Mutating an antibody Fv against an actinomycete PH domain-containing protein

The target was a PH domain-containing protein from Actinomycetes, or possibly one domain of it: MRTKPATAAEVDAWLTVLHRRGHLHDVQAHPDGTWTVQERPTDAPWTLHHPVLAMDWIAQVVHRARAGQRNGRR

The starting binder was an antibody Fv: VH: QVQLVQSGAEVKKPGASVKVSCKASGYTFTYYDIHWVRQAPGQGLEWMGYIDPDDGDTSYHQNFKDRVTMTRDTSISTAYMELSRLRSDDTAVYYCARELGLFDTPIGLDIWGQGTTVTVSS VL: DIVMSQSPSSLSASVGDRVTITCKSSQSLYDSELELNLLAWYQQKPGKSPKLLIYWAKIRGSGVPDRFSGSGSGTDFTLTISSLQPEDFATYYCQQSYSPITFGQGTKLEIK

Folding the sequences together gives this model.
């Protein structure tokens, strides 16, 4: 239900999954509740400042990753 | 803000078809799979299948494969489920729901439509 | 298909009680690479759509109260409500997320 804000715990879980599946090059969680992320080694690092915006970015990463996975559909 | 709004209730006779629509708003339609799940009166939830709205590819449960067609129109952010050769035990509430997830790392269905009651009676 | 079995089928409890609902799958839901389980829990009130409570067995969805928690791994999973509130009267479903998706038969929770 996205009528309520995403939480930092959801963002942390998703970034961990994406990193372990090889869809993110680097992830750093910061004490101030932000995340610095780098999708590919050639990308500039980018800071996600709020869980709602972080989940929006995560959705974009998932979308791109799915294109590479289409032959493995469940 | 994020929502799925379904078409209204349907009354059908055995042998007919029904097509239920599911209009998405408040998010990027092509980023999330759309699943269809039905619930017969007083019963549990039964998964029917999903569509990837980005390329239109589908996966159907074996029980519905010969009778169900899932489609979408990305220009109006709308998914459709059509069930043919209806019989009385197809009487149910039909839900659409979205899912964010990799094909190998799904989460579950985080936003659901309000449901569409389909009644099949002689 | 992976069969999901919930227990109990129904229960009555009082406000403030600790409630547990169990879900067993016929096959393991554990992904060793991710170290997580592909299992979700839903709440459904009469006449309403289901609401996602828990995914990956233990991650609370946005806006879900802290009194809801999920645990378990492999084939055995538990949803716990630590202090039952009047608004928790509902039917609860587990769902495994491998293909094809299947749900448990539901557990109806009634307030005494």
């Amino acid at each position: 239900m996205r009528t309520k804000p995403a939480t930092a715990a959801e963002v942390d879980a998703w970034l961990t999954v994406l990193h372990r599946r090889g869809h993110l090059h680097d992830v750093q969680a910061h004490p101030d509740g932000t995340w610095t992320v780098q999708e590919r080694p050639t990308d500039a690092p980018w800071t996600l400042h709020h869980p709602v915006l972080a989940m929006d970015w995560i959705a974009q990463v998932v979308h791109r990753a799915r294109a590479g996975q289409r032959n493995g559909r469940r | 803000q994020v929502q799925l709004v379904q078409s209204g209730a349907e009354v059908k006779k055995p042998g007919a078809s029904v097509k239920v629509s599911c209009k998405a708003s408040g998010y990027t339609f092509t980023y999330y799979d759309i699943h269809w799940v039905r619930q017969a009166p007083g019963q549990g939830l039964e998964w029917m299948g999903y569509i990837d709205p980005d390329d239109g590819d589908t996966s159907y449960h074996q029980n519905f494969k010969d009778r169900v067609t899932m489609t979408r129109d990305t220009s109006i952010s709308t998914a459709y489920m059509e069930l043919s050769r209806l019989r009385s035990d197809d009487t149910a509430v039909y839900y659409c729901a979205r899912e964010l997830g990799l094909f190998d790392t799904p989460i579950g269905l985080d936003i659901w439509g309000q449901g569409t009651t389909v009644t099949v009676s002689s | 298909d992976i069969v999901m079995s919930q227990s109990p089928s129904s229960l009555s409890a009082s406000v403030g009680d600790r409630v547990t609902i169990t879900c067993k799958s016929s096959q393991s839901l554990y992904d060793s690479e991710l170290e997580l389980n592909l299992l979700a829990w839903y709440q459904q009130k009469p006449g309403k759509s289901p609401k996602l409570l828990i995914y990956w067995a233990k991650i609370r969805g946005s806006g879900v109260p802290d009194r809801f928690s999920g645990s378990g791994s492999g084939t055995d999973f538990t949803l716990t409500i630590s202090s039952l509130q009047p608004e928790d009267f509902a039917t609860y479903y587990c769902q495994q997320s491998y293909s094809p998706i299947t749900f448990g038969q539901g557990t109806k929770l009634e307030i005494k």

The site was largely helical, with nonpolar target residues such as A13, W14, V17 and V62 alongside the arginines R20, R21, R66 and R70. Heavy-chain CDR-H3 and the light-chain loops covered the nonpolar surface, while acidic binder side chains paired with the arginines. Numbering runs sequentially along each chain and follows no antibody convention. All structures and binding effects described here were computed, not measured. Each variant was compared with its parent sequence, the best design up to that point.

The first variant combined D to N at heavy-chain position 57 with G to E at light-chain position 61, and its predicted binding outlook was neutral. Heavy-chain position 57 had no steady target contact with either side chain. Light-chain E61 brought a negative charge near target E10, apparently at little cost. Neither mutation was kept.

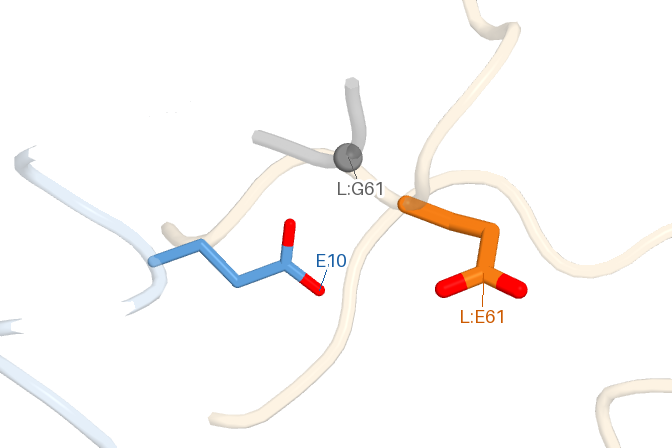
G to E at light-chain position 61 near target E10, with the old side chain gray, the new one orange and the target blue. Each close-up shows one of several predicted models, with close polar atoms joined by dashes; a bond that most other predictions lack is treated as absent in the text.

For Y to F at heavy-chain position 32, D to E at heavy-chain position 57 and S to T at light-chain position 99, the computed consequence for complex formation was a loss. The pose shifted: heavy-chain F32 settled against target R66, while light-chain position 99 lost its contact with target R74. Heavy-chain position 57 remained unengaged. No single mutation could be blamed, and the parent sequence stood.

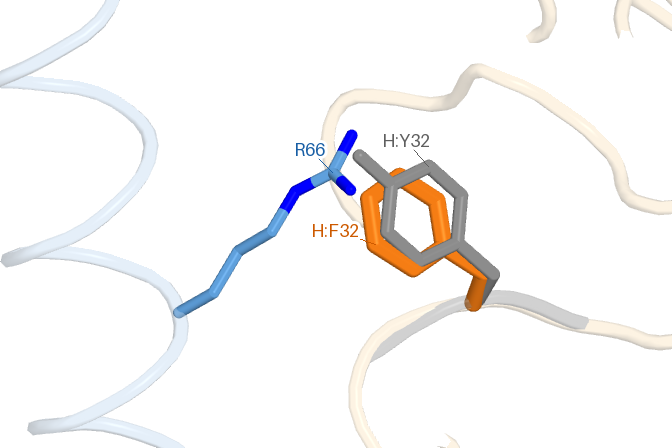
Y to F at heavy-chain position 32 beside target R66, with the old binder laid onto the new pose.

The variant with H to Q at heavy-chain position 35 and E to Y at light-chain position 35 was predicted to bind about as well as the parent sequence. The heavy-chain position made no steady contact before or after. The light-chain tyrosine gave up a salt bridge to target R20 and only grazed target T16 and R20, suggesting that this bridge was dispensable here. The variant was set aside.

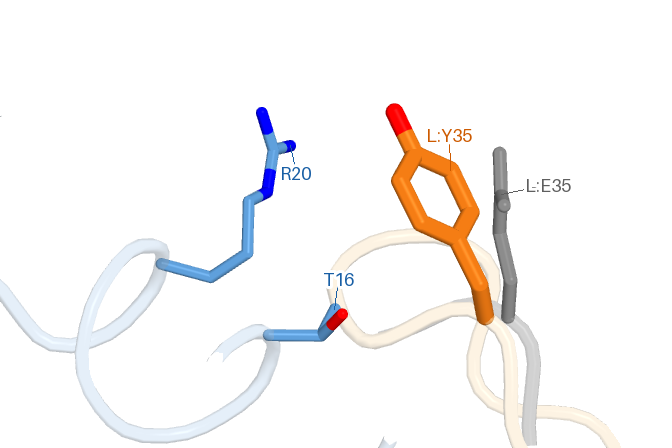
E to Y at light-chain position 35 near target T16 and R20, with the old binder superimposed on the new pose.

With D to E at heavy-chain position 54 and F to E at heavy-chain position 103, the predicted binding outlook was positive. Heavy-chain F103 had lain against target R66, Q69 and R73, whereas the glutamate only brushed Q69. Heavy-chain E54 rested on target R70 without the former salt bridge. Elsewhere, heavy-chain L102 gained packing against target A65, as did light-chain E35 against target R20. The thinner contacts at the mutated positions did not explain the gain, although an extra negative charge may have suited so arginine-rich a surface. Both mutations entered the parent sequence.

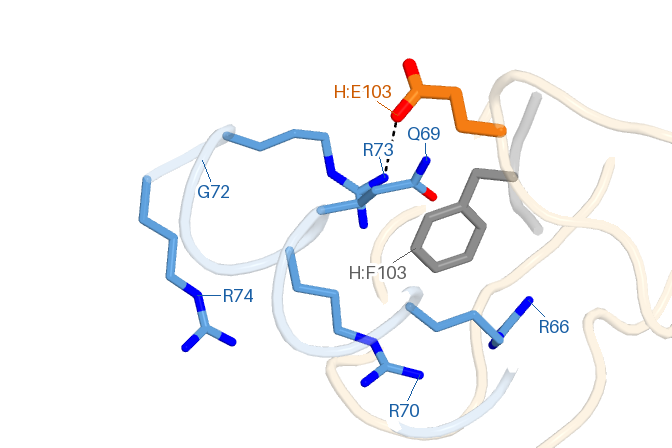
F to E at heavy-chain position 103, with target R66, Q69, R70, G72, R73 and R74.

Pairing G to W at heavy-chain position 101 with E to D at light-chain position 33 brought a predicted loss in complex formation. The glycine backbone had hydrogen-bonded to target R66; the tryptophan instead lay against target R66 and R73. The shorter light-chain acid lost its salt bridge to target R21, and heavy-chain D104 lost packing and a backbone hydrogen bond there. A bulky ring replacing flexible glycine may have rearranged CDR-H3. The parent sequence was retained.

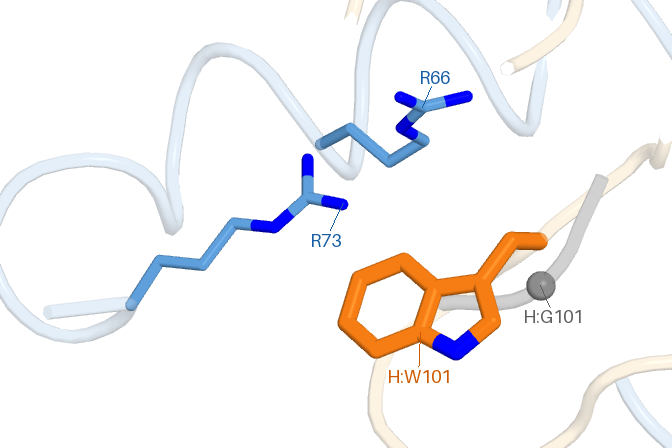
G to W at heavy-chain position 101, with target R66 and R73.

Set against the parent sequence, the variant with D to N at heavy-chain position 33 and D to S at light-chain position 31 was a weaker predicted binder. Each mutation removed a charge and its salt bridge, to target R66 and R21 respectively, and light-chain L34 came away from target V17. Any of these losses could have mattered. The pair was dropped.

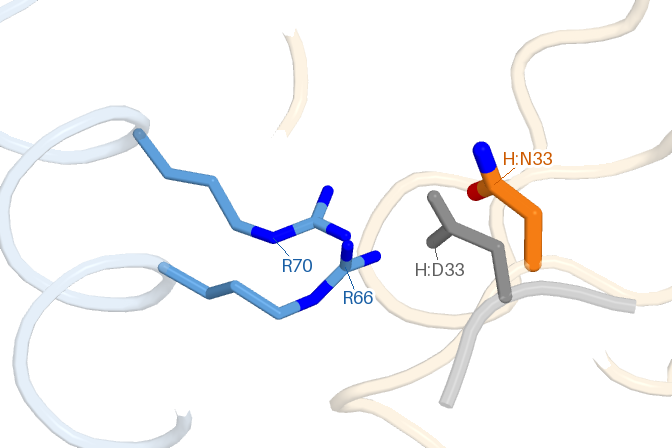
D to N at heavy-chain position 33, with target R66 and R70.

For D to E at heavy-chain position 104 and E to D at light-chain position 33, the computed binding outlook was negative. Heavy-chain E104 kept the salt bridge to target R21 and reached target Q69, but lost the backbone hydrogen bond to R21. Light-chain positions 31 and 33 and heavy-chain T105 also lost their bonds to that arginine. Since both mutations preserved charge, side-chain reach probably mattered in this network. Neither was adopted.

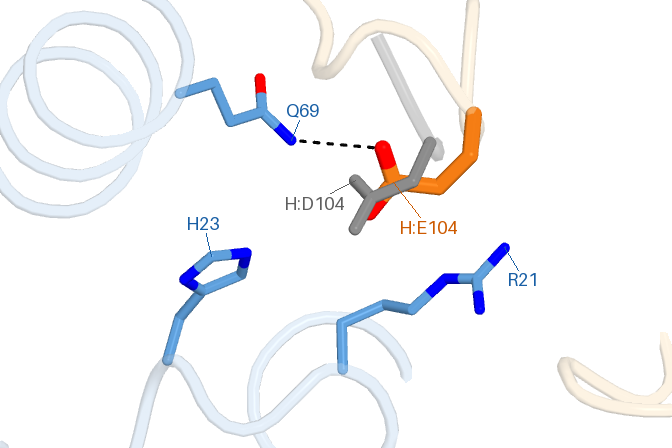
D to E at heavy-chain position 104, with target R21, H23 and Q69.

The modelled consequence of T to D at heavy-chain position 30, E to S at light-chain position 33 and S to D at light-chain position 62 was a loss of binding. Light-chain D62 gained a salt bridge to target R2 and hydrogen bonds to the backbone of target T3 and K4, while heavy-chain position 30 stayed marginal. Light-chain S33 offered target R21 a hydrogen bond in place of a salt bridge. New bonds at the target's N-terminus may not have repaid that exchange, and the variant was discarded.

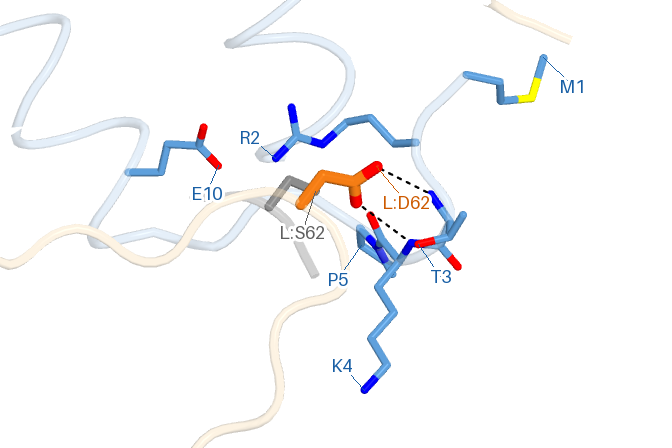
S to D at light-chain position 62, with target M1 through P5 and E10.

The variant carrying G to I at heavy-chain position 101, D to A at heavy-chain position 104 and E to D at light-chain position 33 was predicted to bind far more weakly than the parent sequence. The isoleucine met target R73 but lacked glycine's backbone bond to target R66, and both other positions lost salt bridges to target R21. The pose moved, and heavy-chain L102 left target A65 and R66. Disturbing both arginine sites together plausibly explained the size of the drop. Nothing was carried forward.

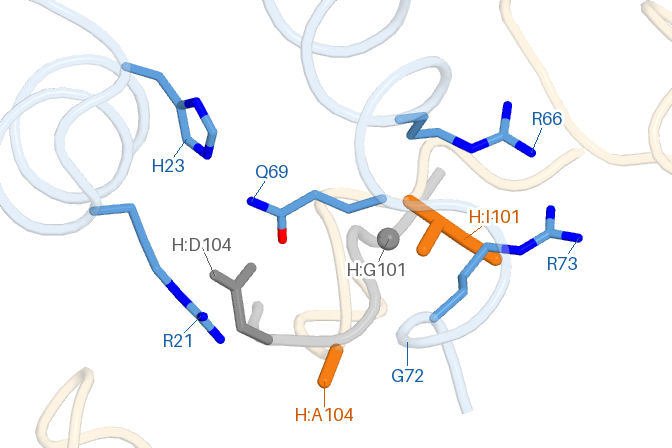
G to I at heavy-chain position 101 and D to A at heavy-chain position 104, with target residues including R21, R66 and R73.

With D to K at heavy-chain position 57 and L to D at light-chain position 34, the predicted outlook for binding was unfavorable. The lysine placed a positive charge near target R73. The aspartate gained a salt bridge to target R21 but surrendered leucine's nonpolar contact with target V17, and heavy-chain L102 lost contact with target V62 and R66. Repulsion, poorer packing or both may have outweighed the new bridge, and the parent sequence stood.

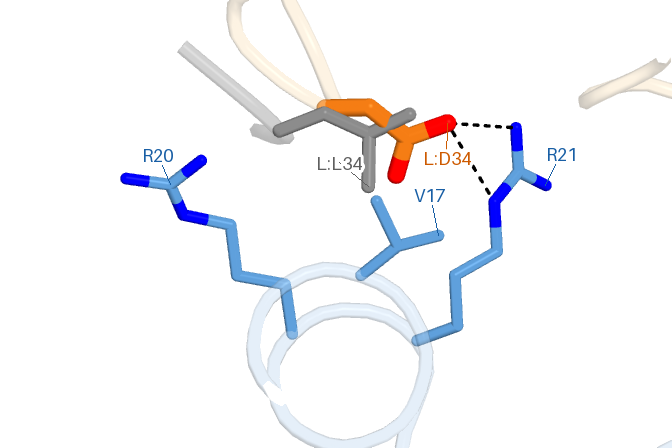
L to D at light-chain position 34, with target V17, R20 and R21.

Together, G to D at heavy-chain position 101, T to V at heavy-chain position 105 and E to D at light-chain position 33 gave a computed loss in complex formation. Heavy-chain D101 preserved the backbone bond to target R66, and light-chain D33 paired with target R20 and R21. Valine, lacking a hydroxyl, lost threonine's hydrogen bond to target R21. The pose also shifted, and heavy-chain L102 separated from target A65 and R66, which may have contributed. These mutations were left behind.

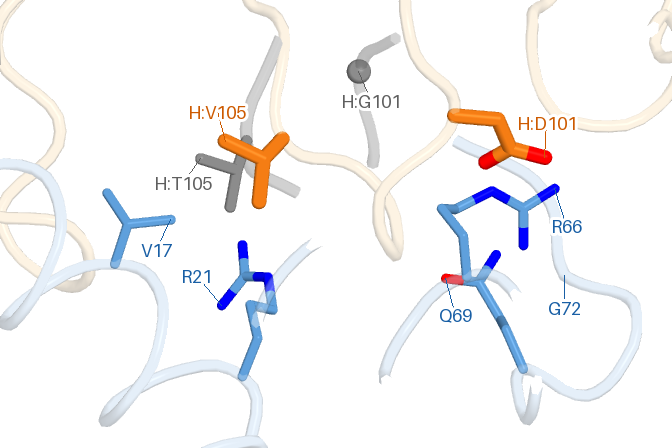
G to D at heavy-chain position 101 and T to V at heavy-chain position 105 near target V17, R21 and R66, with the old binder laid onto the new pose.

Relative to the parent sequence, the variant with D to N at heavy-chain position 33 and G to A at heavy-chain position 108 was a stronger predicted binder. The asparagine held target R66 by a hydrogen bond instead of a salt bridge, and the alanine, like the glycine, made no steady target contact. CDR-H3 nevertheless changed partners: heavy-chain E103 gained a salt bridge to target R21 and a hydrogen bond to target H23, while heavy-chain G101 released target R66. Alanine restricts the backbone and may have favored this arrangement. The same asparagine had appeared in a losing variant, so its companion mutation seemed to matter. This pair joined the parent sequence.

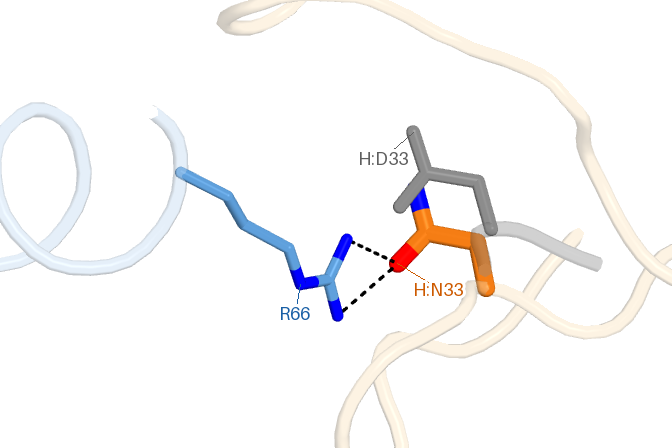
D to N at heavy-chain position 33 beside target R66.

For P to L at heavy-chain position 53 and L to F at heavy-chain position 102, the modelled binding outlook was neutral. The first mutation removed only a glancing contact with target R66. The phenylalanine kept leucine's contacts with target W14, L18 and V62 and added target V17, R21 and H23. This patch apparently had room for a larger side chain without rewarding it, and neither mutation was kept.

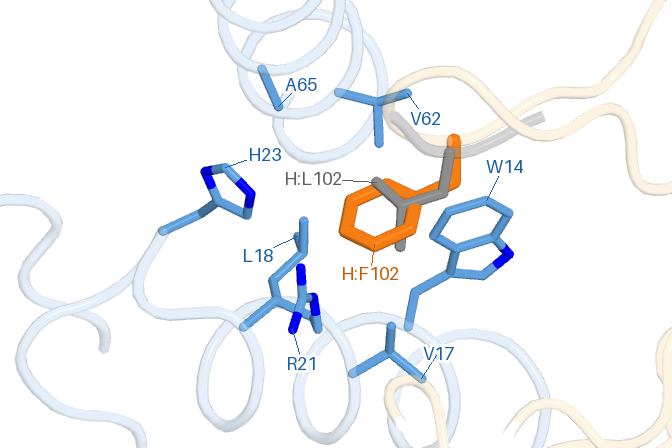
L to F at heavy-chain position 102, with target W14, V17, L18, R21, H23, V62 and A65.

The predicted consequence of T to I at heavy-chain position 105, L to R at light-chain position 36 and N to Y at light-chain position 37 was a gain in complex formation. Of the three, only the arginine steadily touched the target, extending leucine's contact with target V17 to A13 as well. Arginine's long hydrocarbon stem can pack against such small nonpolar residues. Light-chain E33 and L34 also gained packing against target R21 and V17 respectively, suggesting a better seated CDR-L1. No mutation could be credited alone, and all three entered the parent sequence.

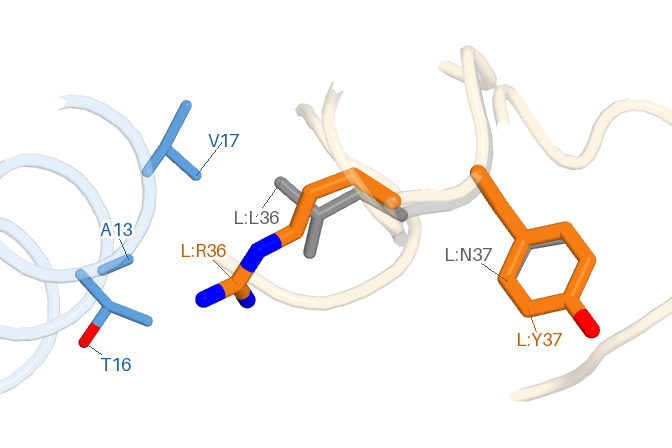
L to R at light-chain position 36 and N to Y at light-chain position 37, with target A13, T16 and V17.

The variant with E to D at heavy-chain position 54 and D to A at heavy-chain position 104 was computed to bind about as well as the parent sequence. Heavy-chain D54 and D55 both formed salt bridges to target R70, without net benefit. Heavy-chain D104 by now only skimmed target Q69, as did the alanine, so this acid had probably become expendable once it no longer held target R21. The parent sequence was unchanged.

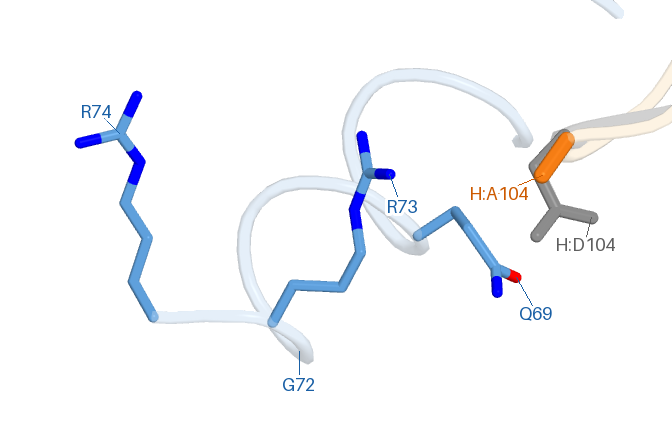
D to A at heavy-chain position 104, with target Q69, G72, R73 and R74.

With P to T at heavy-chain position 106 and E to D at light-chain position 33, the expected binding outlook was neutral. Neither residue at the heavy-chain position engaged the target steadily. The light-chain aspartate kept both the packing and the salt bridge with target R21, so the shorter acid appeared sufficient in this setting. The variant was not adopted.

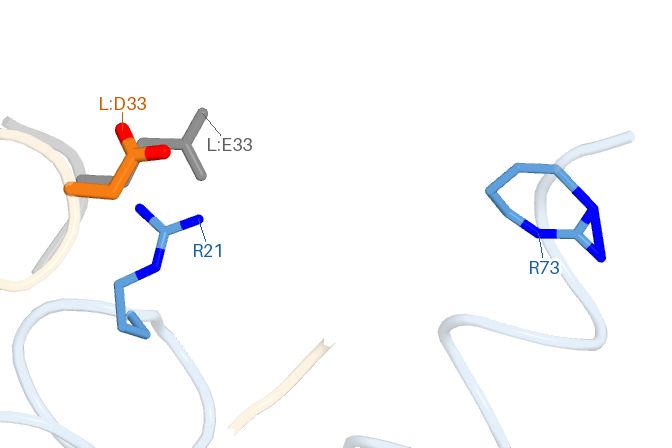
E to D at light-chain position 33, with target R21 and R73.

Combining Y to Q at heavy-chain position 31 with L to V at heavy-chain position 102 caused a large predicted loss in complex formation. The glutamine retained tyrosine's contact with target H63 and its backbone bond to target R66. The valine, however, lay against target W14 and V17 instead of L18 and V62. The pose shifted, heavy-chain N33 and D52 lost their bonds to target R66, and light-chain Y55 lost packing against target E10. Valine may have been too short to anchor the loop, though the missing tyrosine ring could also have contributed. Both mutations were rejected.

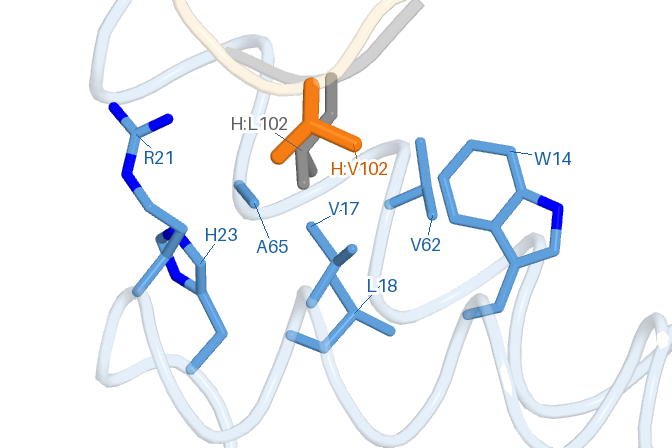
L to V at heavy-chain position 102, with target W14, V17, L18, R21, H23, V62 and A65.

Against the parent sequence, the variant with Y to D at heavy-chain position 32 and G to M at heavy-chain position 101 was a far weaker predicted binder. The tyrosine had only lightly touched target A59 and R66, and the glycine target W14 and V62. The variant could not be placed reliably on the target, so contacts offered no explanation. The parent sequence stood.

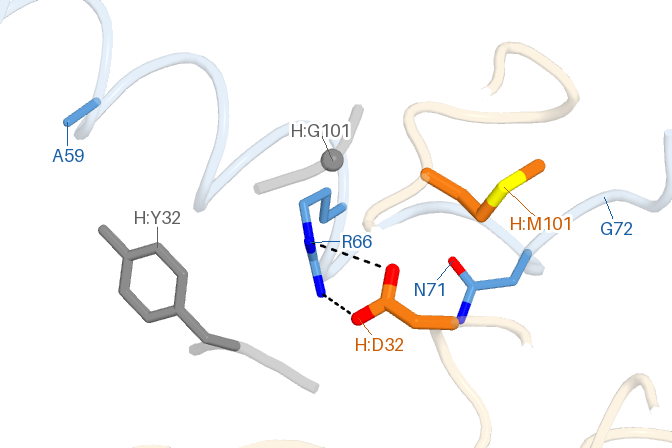
Y to D at heavy-chain position 32 and G to M at heavy-chain position 101, with target A59, R66, N71 and G72.

The best design overall had this sequence: VH: QVQLVQSGAEVKKPGASVKVSCKASGYTFTYYNIHWVRQAPGQGLEWMGYIDPEDGDTSYHQNFKDRVTMTRDTSISTAYMELSRLRSDDTAVYYCARELGLEDIPIALDIWGQGTTVTVSS VL: DIVMSQSPSSLSASVGDRVTITCKSSQSLYDSELERYLLAWYQQKPGKSPKLLIYWAKIRGSGVPDRFSGSGSGTDFTLTISSLQPEDFATYYCQQSYSPITFGQGTKLEIK

Its heavy chain carried D to N at position 33, D to E at 54, F to E at 103, T to I at 105 and G to A at 108. Its light chain carried L to R at position 36 and N to Y at 37. It was predicted to bind far better than the starting design, and its interface was modelled with confidence.

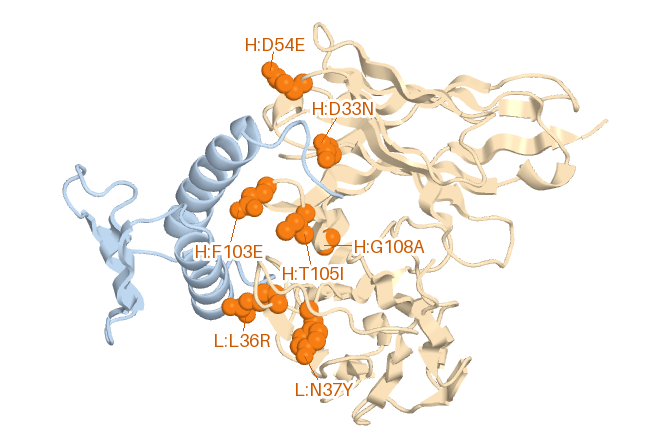
The final complex, with the target pale blue, the binder pale orange and side chains that differ from the start as orange spheres.

The predictions favored a binder that covered the target's nonpolar helical surface. Heavy-chain position 102 suited leucine or phenylalanine reaching target L18 and V62. Heavy-chain L100 and I107 and light-chain Y55 and W56 surrounded target W14, while light-chain L34, R36 and I59 covered the patch formed by target A13 and V17. Around this core, the favored design gave the arginines polar partners: acids at heavy-chain position 103 and light-chain position 33 for target R21, and heavy-chain D52, N33 and the Y31 backbone for target R66. Alanine at heavy-chain position 108 accompanied this arrangement without steady target contact.

The predictions disfavored variants that shortened heavy-chain L102 to valine, made light-chain L34 acidic, put lysine near target R73 or thinned the bonds to target R21. Every variant replacing heavy-chain G101 also fared worse. These mutations always came with others, so each warning remained an inference. Additional salt bridges did not reliably improve predicted binding, and the safer course appeared to be preserving the nonpolar packing while keeping acids within reach of target R21.